# A minibinder against a DUF6957 domain-containing protein

The target is a DUF6957 domain-containing protein from Pseudomonadaceae.

Target sequence: MKDLNAVTEMLYGPGEPMSGSLMTNEEALVFAHEHLRREQFCLVRGWIWLDLDVTDAQRAVLAKTRRQPVMIYAHTVVYDSARRWDAGDFVRTSPLHRFDEGFLFKTYNTTYVLLGDGVRKRVALETIGRIF

Starting binder sequence: MSPAVRRAQRRYRRLAERYLRERGIDVEGAEYTAIRVDGDNYMKVRKRGRIYVFFIVGDDVILLREDQ

Predicted starting complex, target first:
Amino acid sequence: MKDLNAVTEMLYGPGEPMSGSLMTNEEALVFAHEHLRREQFCLVRGWIWLDLDVTDAQRAVLAKTRRQPVMIYAHTVVYDSARRWDAGDFVRTSPLHRFDEGFLFKTYNTTYVLLGDGVRKRVALETIGRIF
Amino acid sequence: MSPAVRRAQRRYRRLAERYLRERGIDVEGAEYTAIRVDGDNYMKVRKRGRIYVFFIVGDDVILLREDQ
């Protein structure tokens, strides 16, 4: 099926290399407790930066709430401050609000700390819709 | 389920219905499922084997998926 191939390519196919933070898990926990103490945060590895193919109208809708057409899918949660996910779970995020320091992926609900290397890909909205 | 959650879900439903009706799609008898991910809300609409998935953004929707 074409649809199954698209999701497989999104999750496991190649992408453009992208660097996150070089902090160890322990260093990242210290960092998060010092700088993100009033926020929900989630440390992730094996992350995929997903640029969403959107129309101009869809981009405008996202912009009304100061969101960008970008999401993260991460294969591995290292730690979640709100205990929403266990270590080793995967996570998918809401659209990006703000990206700070080159590794802090901030949505309205959570700051995702992108640890280690990831990949960047462009994906159709329909492919995203199939993982719901 | 709290009354606030029920009100929100009715609003999401109405937004999805409006989008579909504007495009000539009959929603009578459709099944609605609210989904919450990372603090955001989605509405899945199923009718006669067709599935639509909407991302709810303020008073707007973005159609993510339409199966035919």

All structures and binding outcomes here are computed predictions, and experiments might tell a different story.

## Strand 2 and the loop before strand 1

The first mutant carries K44L, on the binder's strand 2, and its predicted affinity falls relative to the starting design. The lysine only grazes target F132, whereas the leucine lies against target T8 and Y12, with the binder docked differently. The added hydrophobic surface may favor a competing pose. K44 stays.

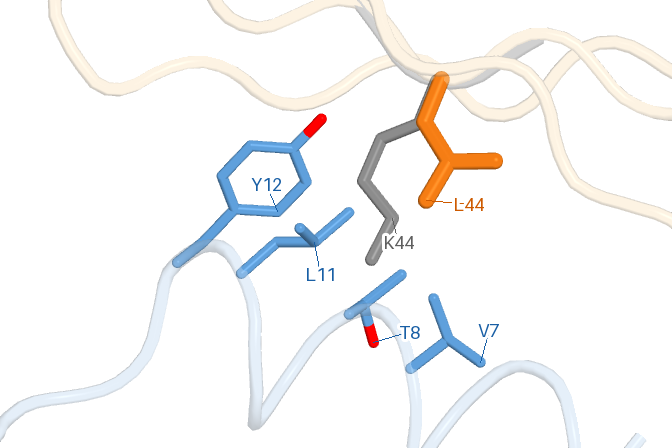
K44L, with the old binder laid onto the new pose, showing the old side chain in gray, the new one in orange and target V7, T8, L11 and Y12 in blue. The close-ups each come from a single predicted structure, whose polar contacts are dashed; the text counts only contacts that most of the models share.

Modelled binding after E28S, in a binder loop, is on par with that of the starting design. Neither glutamate nor serine keeps up any contact with the target, so the charge seems to matter little here. The substitution is not kept.

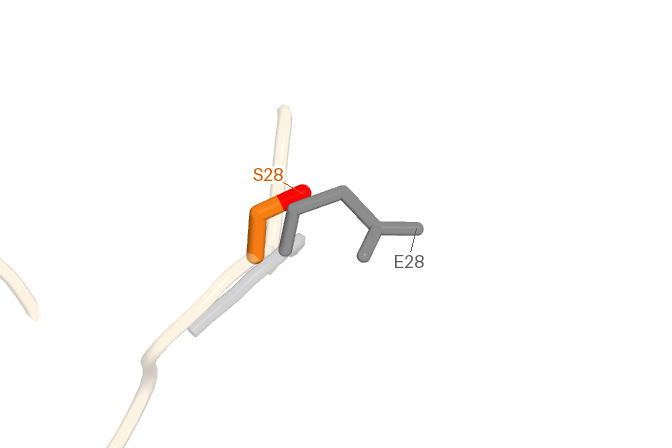
E28S, with no target residue near enough to be drawn.

## Strand 4 and the C-terminus

The binder with D67S, on strand 4, is predicted to outbind the starting design. The aspartate forms a salt bridge with target R130 but also sits near the like charge of target E126. Serine hydrogen-bonds to both, and binder I35 gains a contact with target F132. A neutral hydroxyl, able to donate and accept, probably suits this pair of opposite charges better than a carboxylate does. This mutant becomes the best design so far.

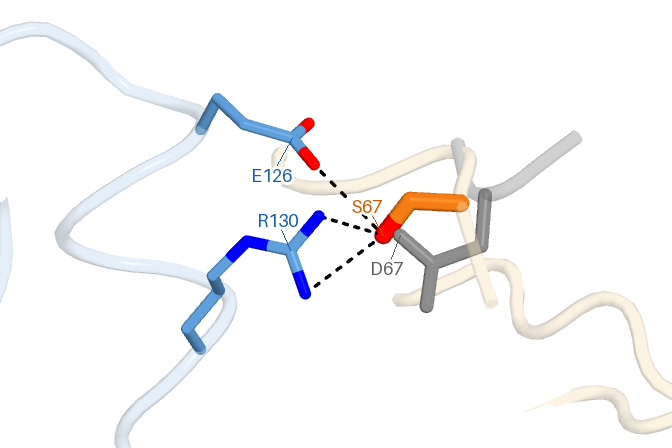
D67S beside target E126 and R130.

For the Q68W mutant, at the binder's C-terminus, computed affinity stays level with the best design so far. Glutamine just brushes target R130, and tryptophan finds no lasting partner. A large ring presumably offers little without a surface to bury it against, and Q68 is retained.

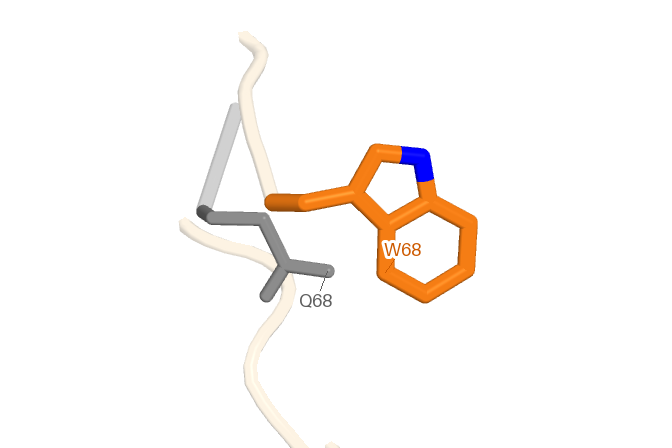
Q68W, with no target residue within drawing distance.

Predicted binding after L63M, on strand 4, is about equal to that of the best design so far. Leucine and methionine both merely skim target Q58 and L125, so the more flexible chain reaches nothing new. L63 remains.

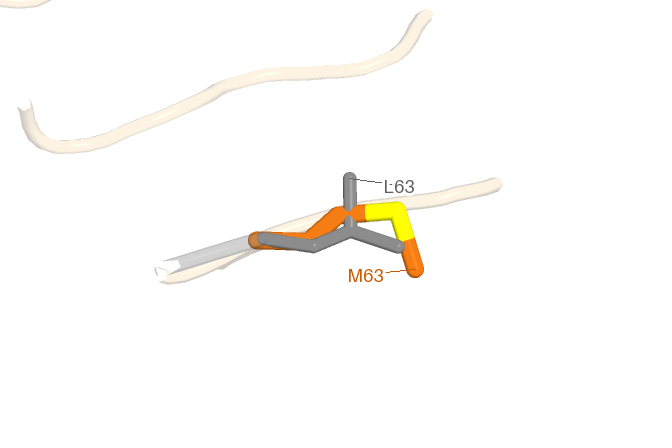
L63M, with no target residue close enough to appear.

## The end of strand 1 and the following loop

The binder with D38K, in the loop after strand 1, is predicted to underperform the best design so far by a wide margin. The aspartate nestles against target T93, S94 and Y112, hydrogen-bonding to the S94 backbone and to target T107, T110 and Y112, while its own backbone also bonds to S94. With lysine, the binder cannot be placed reliably. A site so rich in hydrogen-bond donors likely suits a compact carboxylate much better than a long cation. D38 stays.

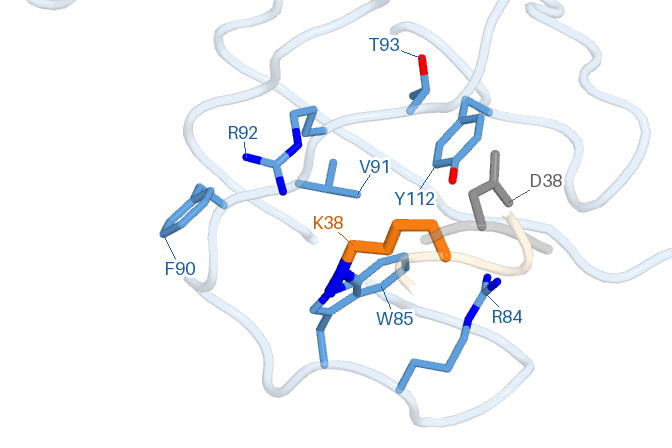
D38K among target R84, W85, F90, V91, R92, T93 and Y112.

With V37K, next door on strand 1, expected affinity falls below that of the best design so far. Valine rests against target R92 and F132, and its backbone hydrogen-bonds to target S94. Lysine keeps only the R92 contact, and binder S67 loses its bond to target E126. The cost plausibly comes from giving up hydrophobic packing while putting a positive charge beside an arginine. Valine is kept.

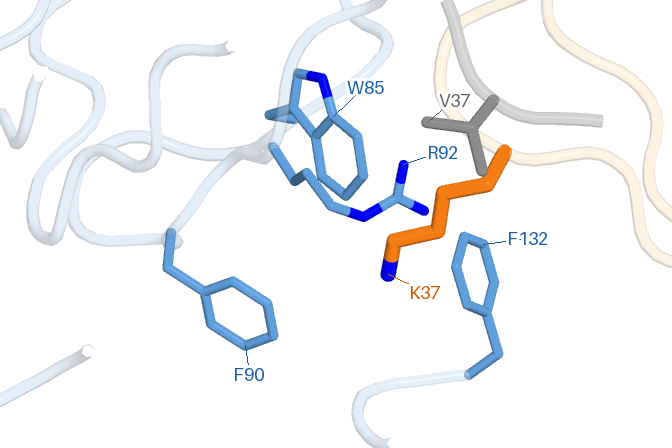
V37K with target W85, F90, R92 and F132.

## Strand 3 and the loop between strands 1 and 2

Modelled binding after F55Q, on strand 3, is far worse than that of the best design so far. The phenylalanine covers target L62 and P95, and the glutamine mutant yields no trustworthy docking. Those nonpolar side chains offer an amide no hydrogen bonds to replace the ones it makes with water, which may explain the loss. The substitution is dropped.

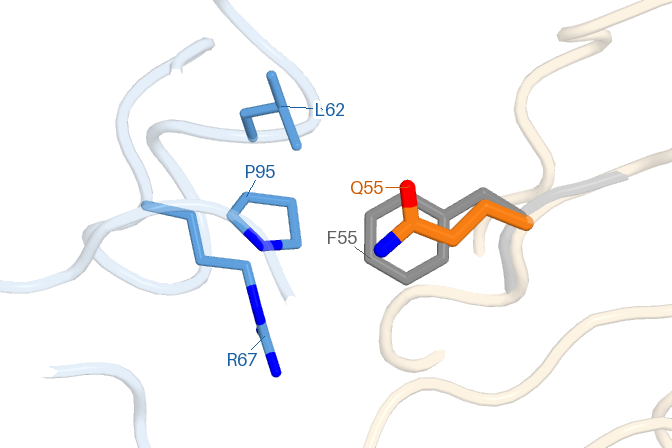
F55Q, with the mutant laid onto the earlier design's pose, beside target L62, R67 and P95.

Back in the loop, the binder with D38T underperforms the best design so far in the prediction. Threonine gives up the aspartate's network around target S94, T107, T110 and Y112. It instead touches target W85, hydrogen-bonds to the backbone of target R92 and bonds through its own backbone to target N109. Farther off, binder V53 leaves target F132, and binder S67 lets go of target E126 and R130. A small polar side chain is apparently no stand-in for the carboxylate, so D38 remains.

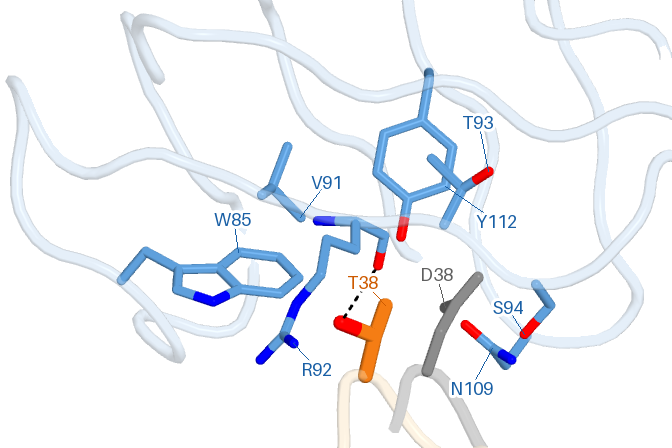
D38T amid target W85, R92, S94, N109, Y112 and their neighbors.

## Along strands 3 and 4

For the L63P mutant, predicted affinity stays level with the best design so far. Like leucine, proline makes only glancing contact with target Q58 and L125. Proline often disrupts a strand because it lacks a backbone NH, but the modelled complex tolerates it here. It is not carried forward.

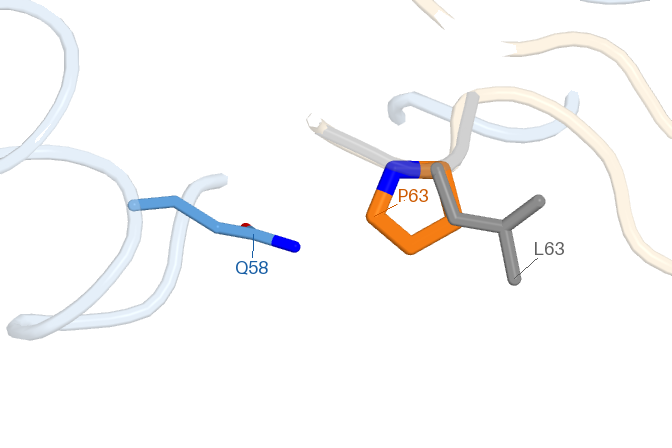
L63P near target Q58.

Computed binding after I62L, one residue earlier, is on par with that of the best design so far. Isoleucine sits against target Q58, V61 and L62, and leucine trades the V61 contact for one with target L125. The two isomers seem to cover this largely hydrophobic patch about equally well, and I62 stays.

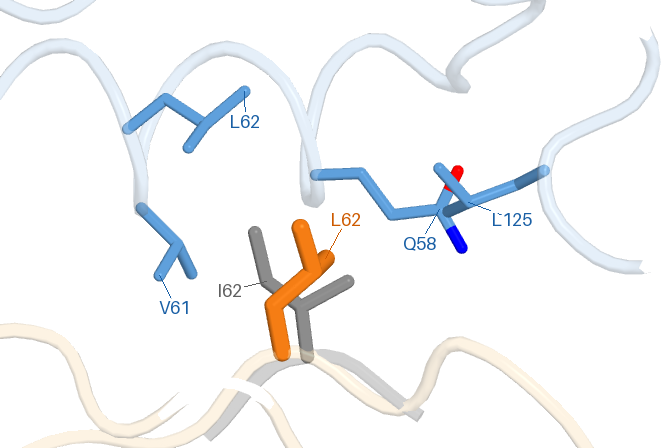
I62L with target Q58, V61, L62 and L125.

The binder with F55M, on strand 3, is predicted to outbind the best design so far. Phenylalanine contacts target L62 and P95, while methionine keeps only P95, so the contacts alone do not explain the gain. Taken with the glutamine result, it suggests that the site needs a nonpolar side chain but not a ring, and that a flexible one may fit more easily. F55M joins D67S in the new best design so far.

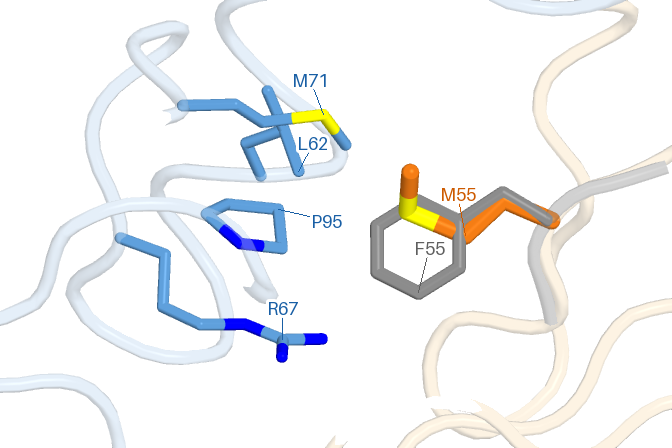
F55M with target L62, R67, M71 and P95.

## Helix 1, strand 1 and the loop that follows

For the G39P mutant, in the loop after strand 1, predicted affinity falls steeply relative to the best design so far. Glycine lightly touches target S94 and N109. Proline presses against N109, and its neighbors rearrange. Binder V37 picks up target T93 but loses its backbone bond to S94, while binder D38 loses both T93 and its bond to the S94 backbone. The proline ring probably forbids the loop shape these bonds need. G39 is retained.

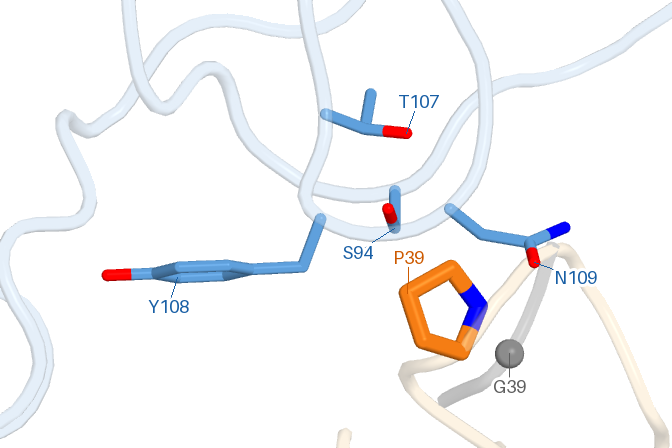
G39P beside target S94, T107, Y108 and N109.

Expected binding after Y19F, in the binder's helix 1, is comparable to that of the best design so far. Neither ring engages the target in any sustained way, so removing the hydroxyl costs no interface bond. Y19 stays.

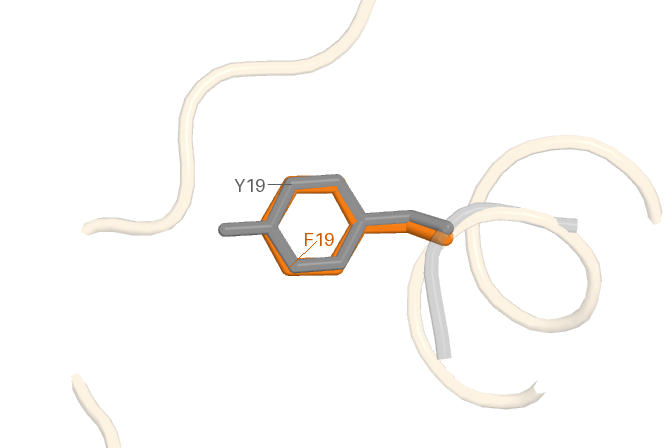
Y19F, with no target residue near enough to show.

The binder with A34P, on strand 1, matches the best design so far in predicted binding. Neither alanine nor proline has a persistent target partner. This proline, unlike the one at position 39, seems to leave the binding loop working, but it brings no gain and is left out.

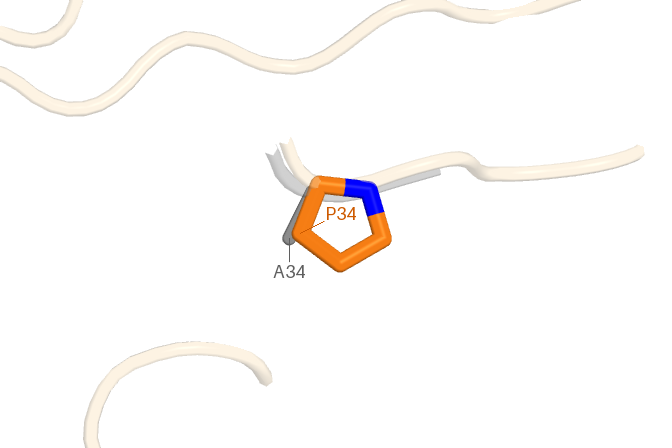
A34P, with no target residue in drawing range.

## Strand 4 and the facing target helix

For the L63Q mutant, computed affinity again stays level with the best design so far. Glutamine, like leucine, hardly reaches target Q58 and L125. With methionine, proline and now a polar amide all tolerated, this side chain appears to contribute little to the interface. Leucine is kept.

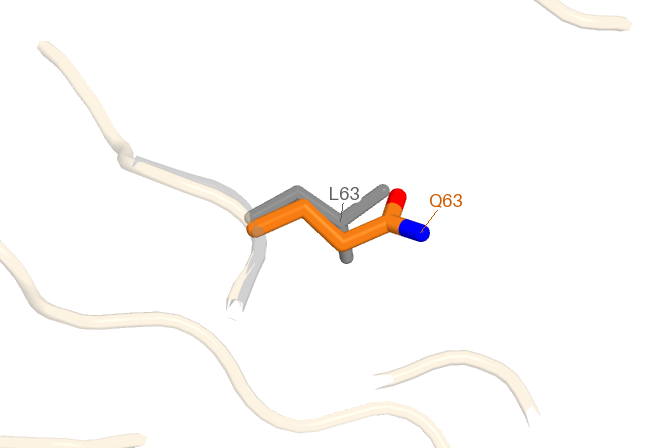
L63Q, with no target residue close enough to be included.

Predicted binding after D60I, on the same strand, is worse than that of the best design so far. Aspartate leans on target V61 and forms a salt bridge with target K64, and isoleucine preserves only the V61 contact. Across the interface, binder D38 gains a hydrogen bond to target S94 as binder V37 loses its backbone bond there. The missing charge pair is the likeliest cause, and D60 stays.

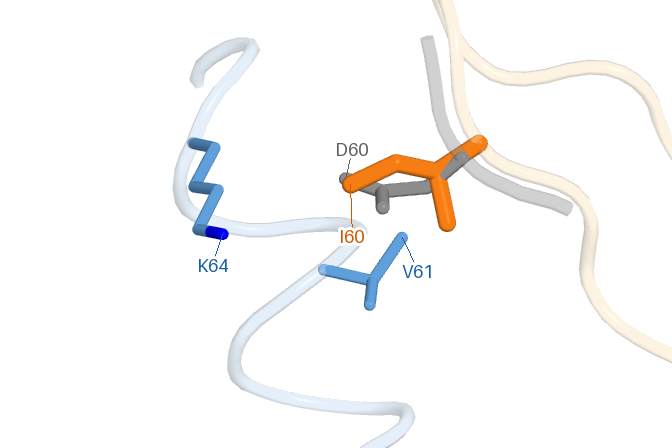
D60I beside target V61 and K64.

## Strand 2 and the loop leading into it

The binder with D38N is predicted to fall far short of the best design so far. Asparagine is nearly the same shape as aspartate, yet it abandons the network with target S94, T107, T110 and Y112. Like threonine, it moves against target W85, bonds to the target R92 backbone and reaches target N109 through its own backbone. Binder V37 loses its hold on R92 and S94, and binder D40 settles against S94 but loses its salt bridge with target R67. With lysine and threonine also faring poorly, the charged carboxylate itself looks to be what matters. D38 is kept.

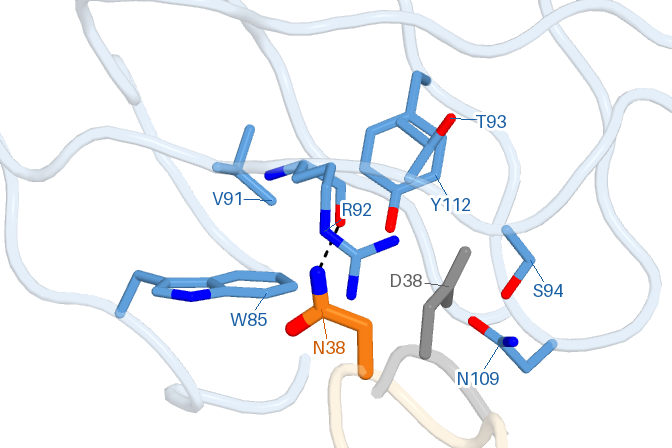
D38N among target W85, V91, R92, T93, S94, N109 and Y112.

For the Y42L mutant, on strand 2, modelled affinity falls relative to the best design so far. Both side chains contact target F132, but binder K44 loses the hydrogen bond it now makes to the F132 backbone. Binder D38 exchanges its backbone bond to target S94 for a side-chain one and loses its bond to target N109, while binder D40 gains packing against S94. The larger, flat tyrosine may help hold these neighbors in position. Y42 stays.

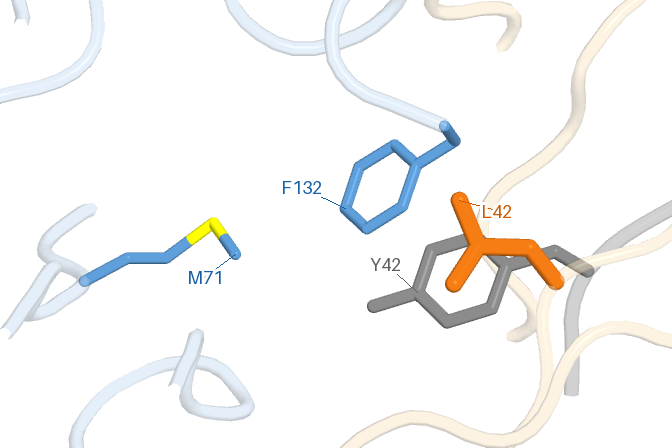
Y42L with target M71 and F132.

## The whole interface

The best design overall carries D67S and F55M, and it is predicted to bind far better than the starting design, with a confidently modelled interface.

Final binder sequence: MSPAVRRAQRRYRRLAERYLRERGIDVEGAEYTAIRVDGDNYMKVRKRGRIYVFMIVGDDVILLRESQ

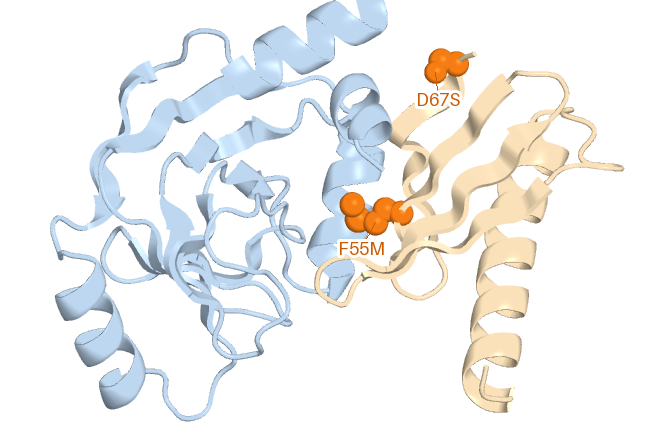
The final complex, with the target in pale blue, the binder in pale orange and the side chains that differ from the start as orange spheres.

The predictions strongly favor an aspartate at binder position 38, hydrogen-bonded to target S94, T107, N109, T110 and Y112. They favor flanking it with valine at 37, against target R92 and F132, and glycine at 39, which probably lets the loop take the shape it needs.

Around that polar anchor they favor nonpolar packing. Binder position 55 wants a hydrophobic side chain over target P95, with methionine preferred to phenylalanine. Position 62 accepts isoleucine or leucine against the target helix bearing Q58 and L62. Tyrosine is preferred to leucine at 42, where it joins binder I35, V37 and L64 around target F132.

Charge is favored where it has a clear partner, as binder D60 has in target K64. Binder D40 likewise pairs with target R67, though no mutant tests it directly. Where target E126 and R130 present opposite charges together, neutral serine at binder position 67 does better than aspartate.

The predictions argue against replacing binder D38, even with asparagine, and against lysine at 37, proline at 39, glutamine at 55, or a hydrophobic residue in place of K44 or D60. The substitutions tried at binder positions 19, 28, 34, 63 and 68, which have little or no contact with the target, leave predicted binding about where it was.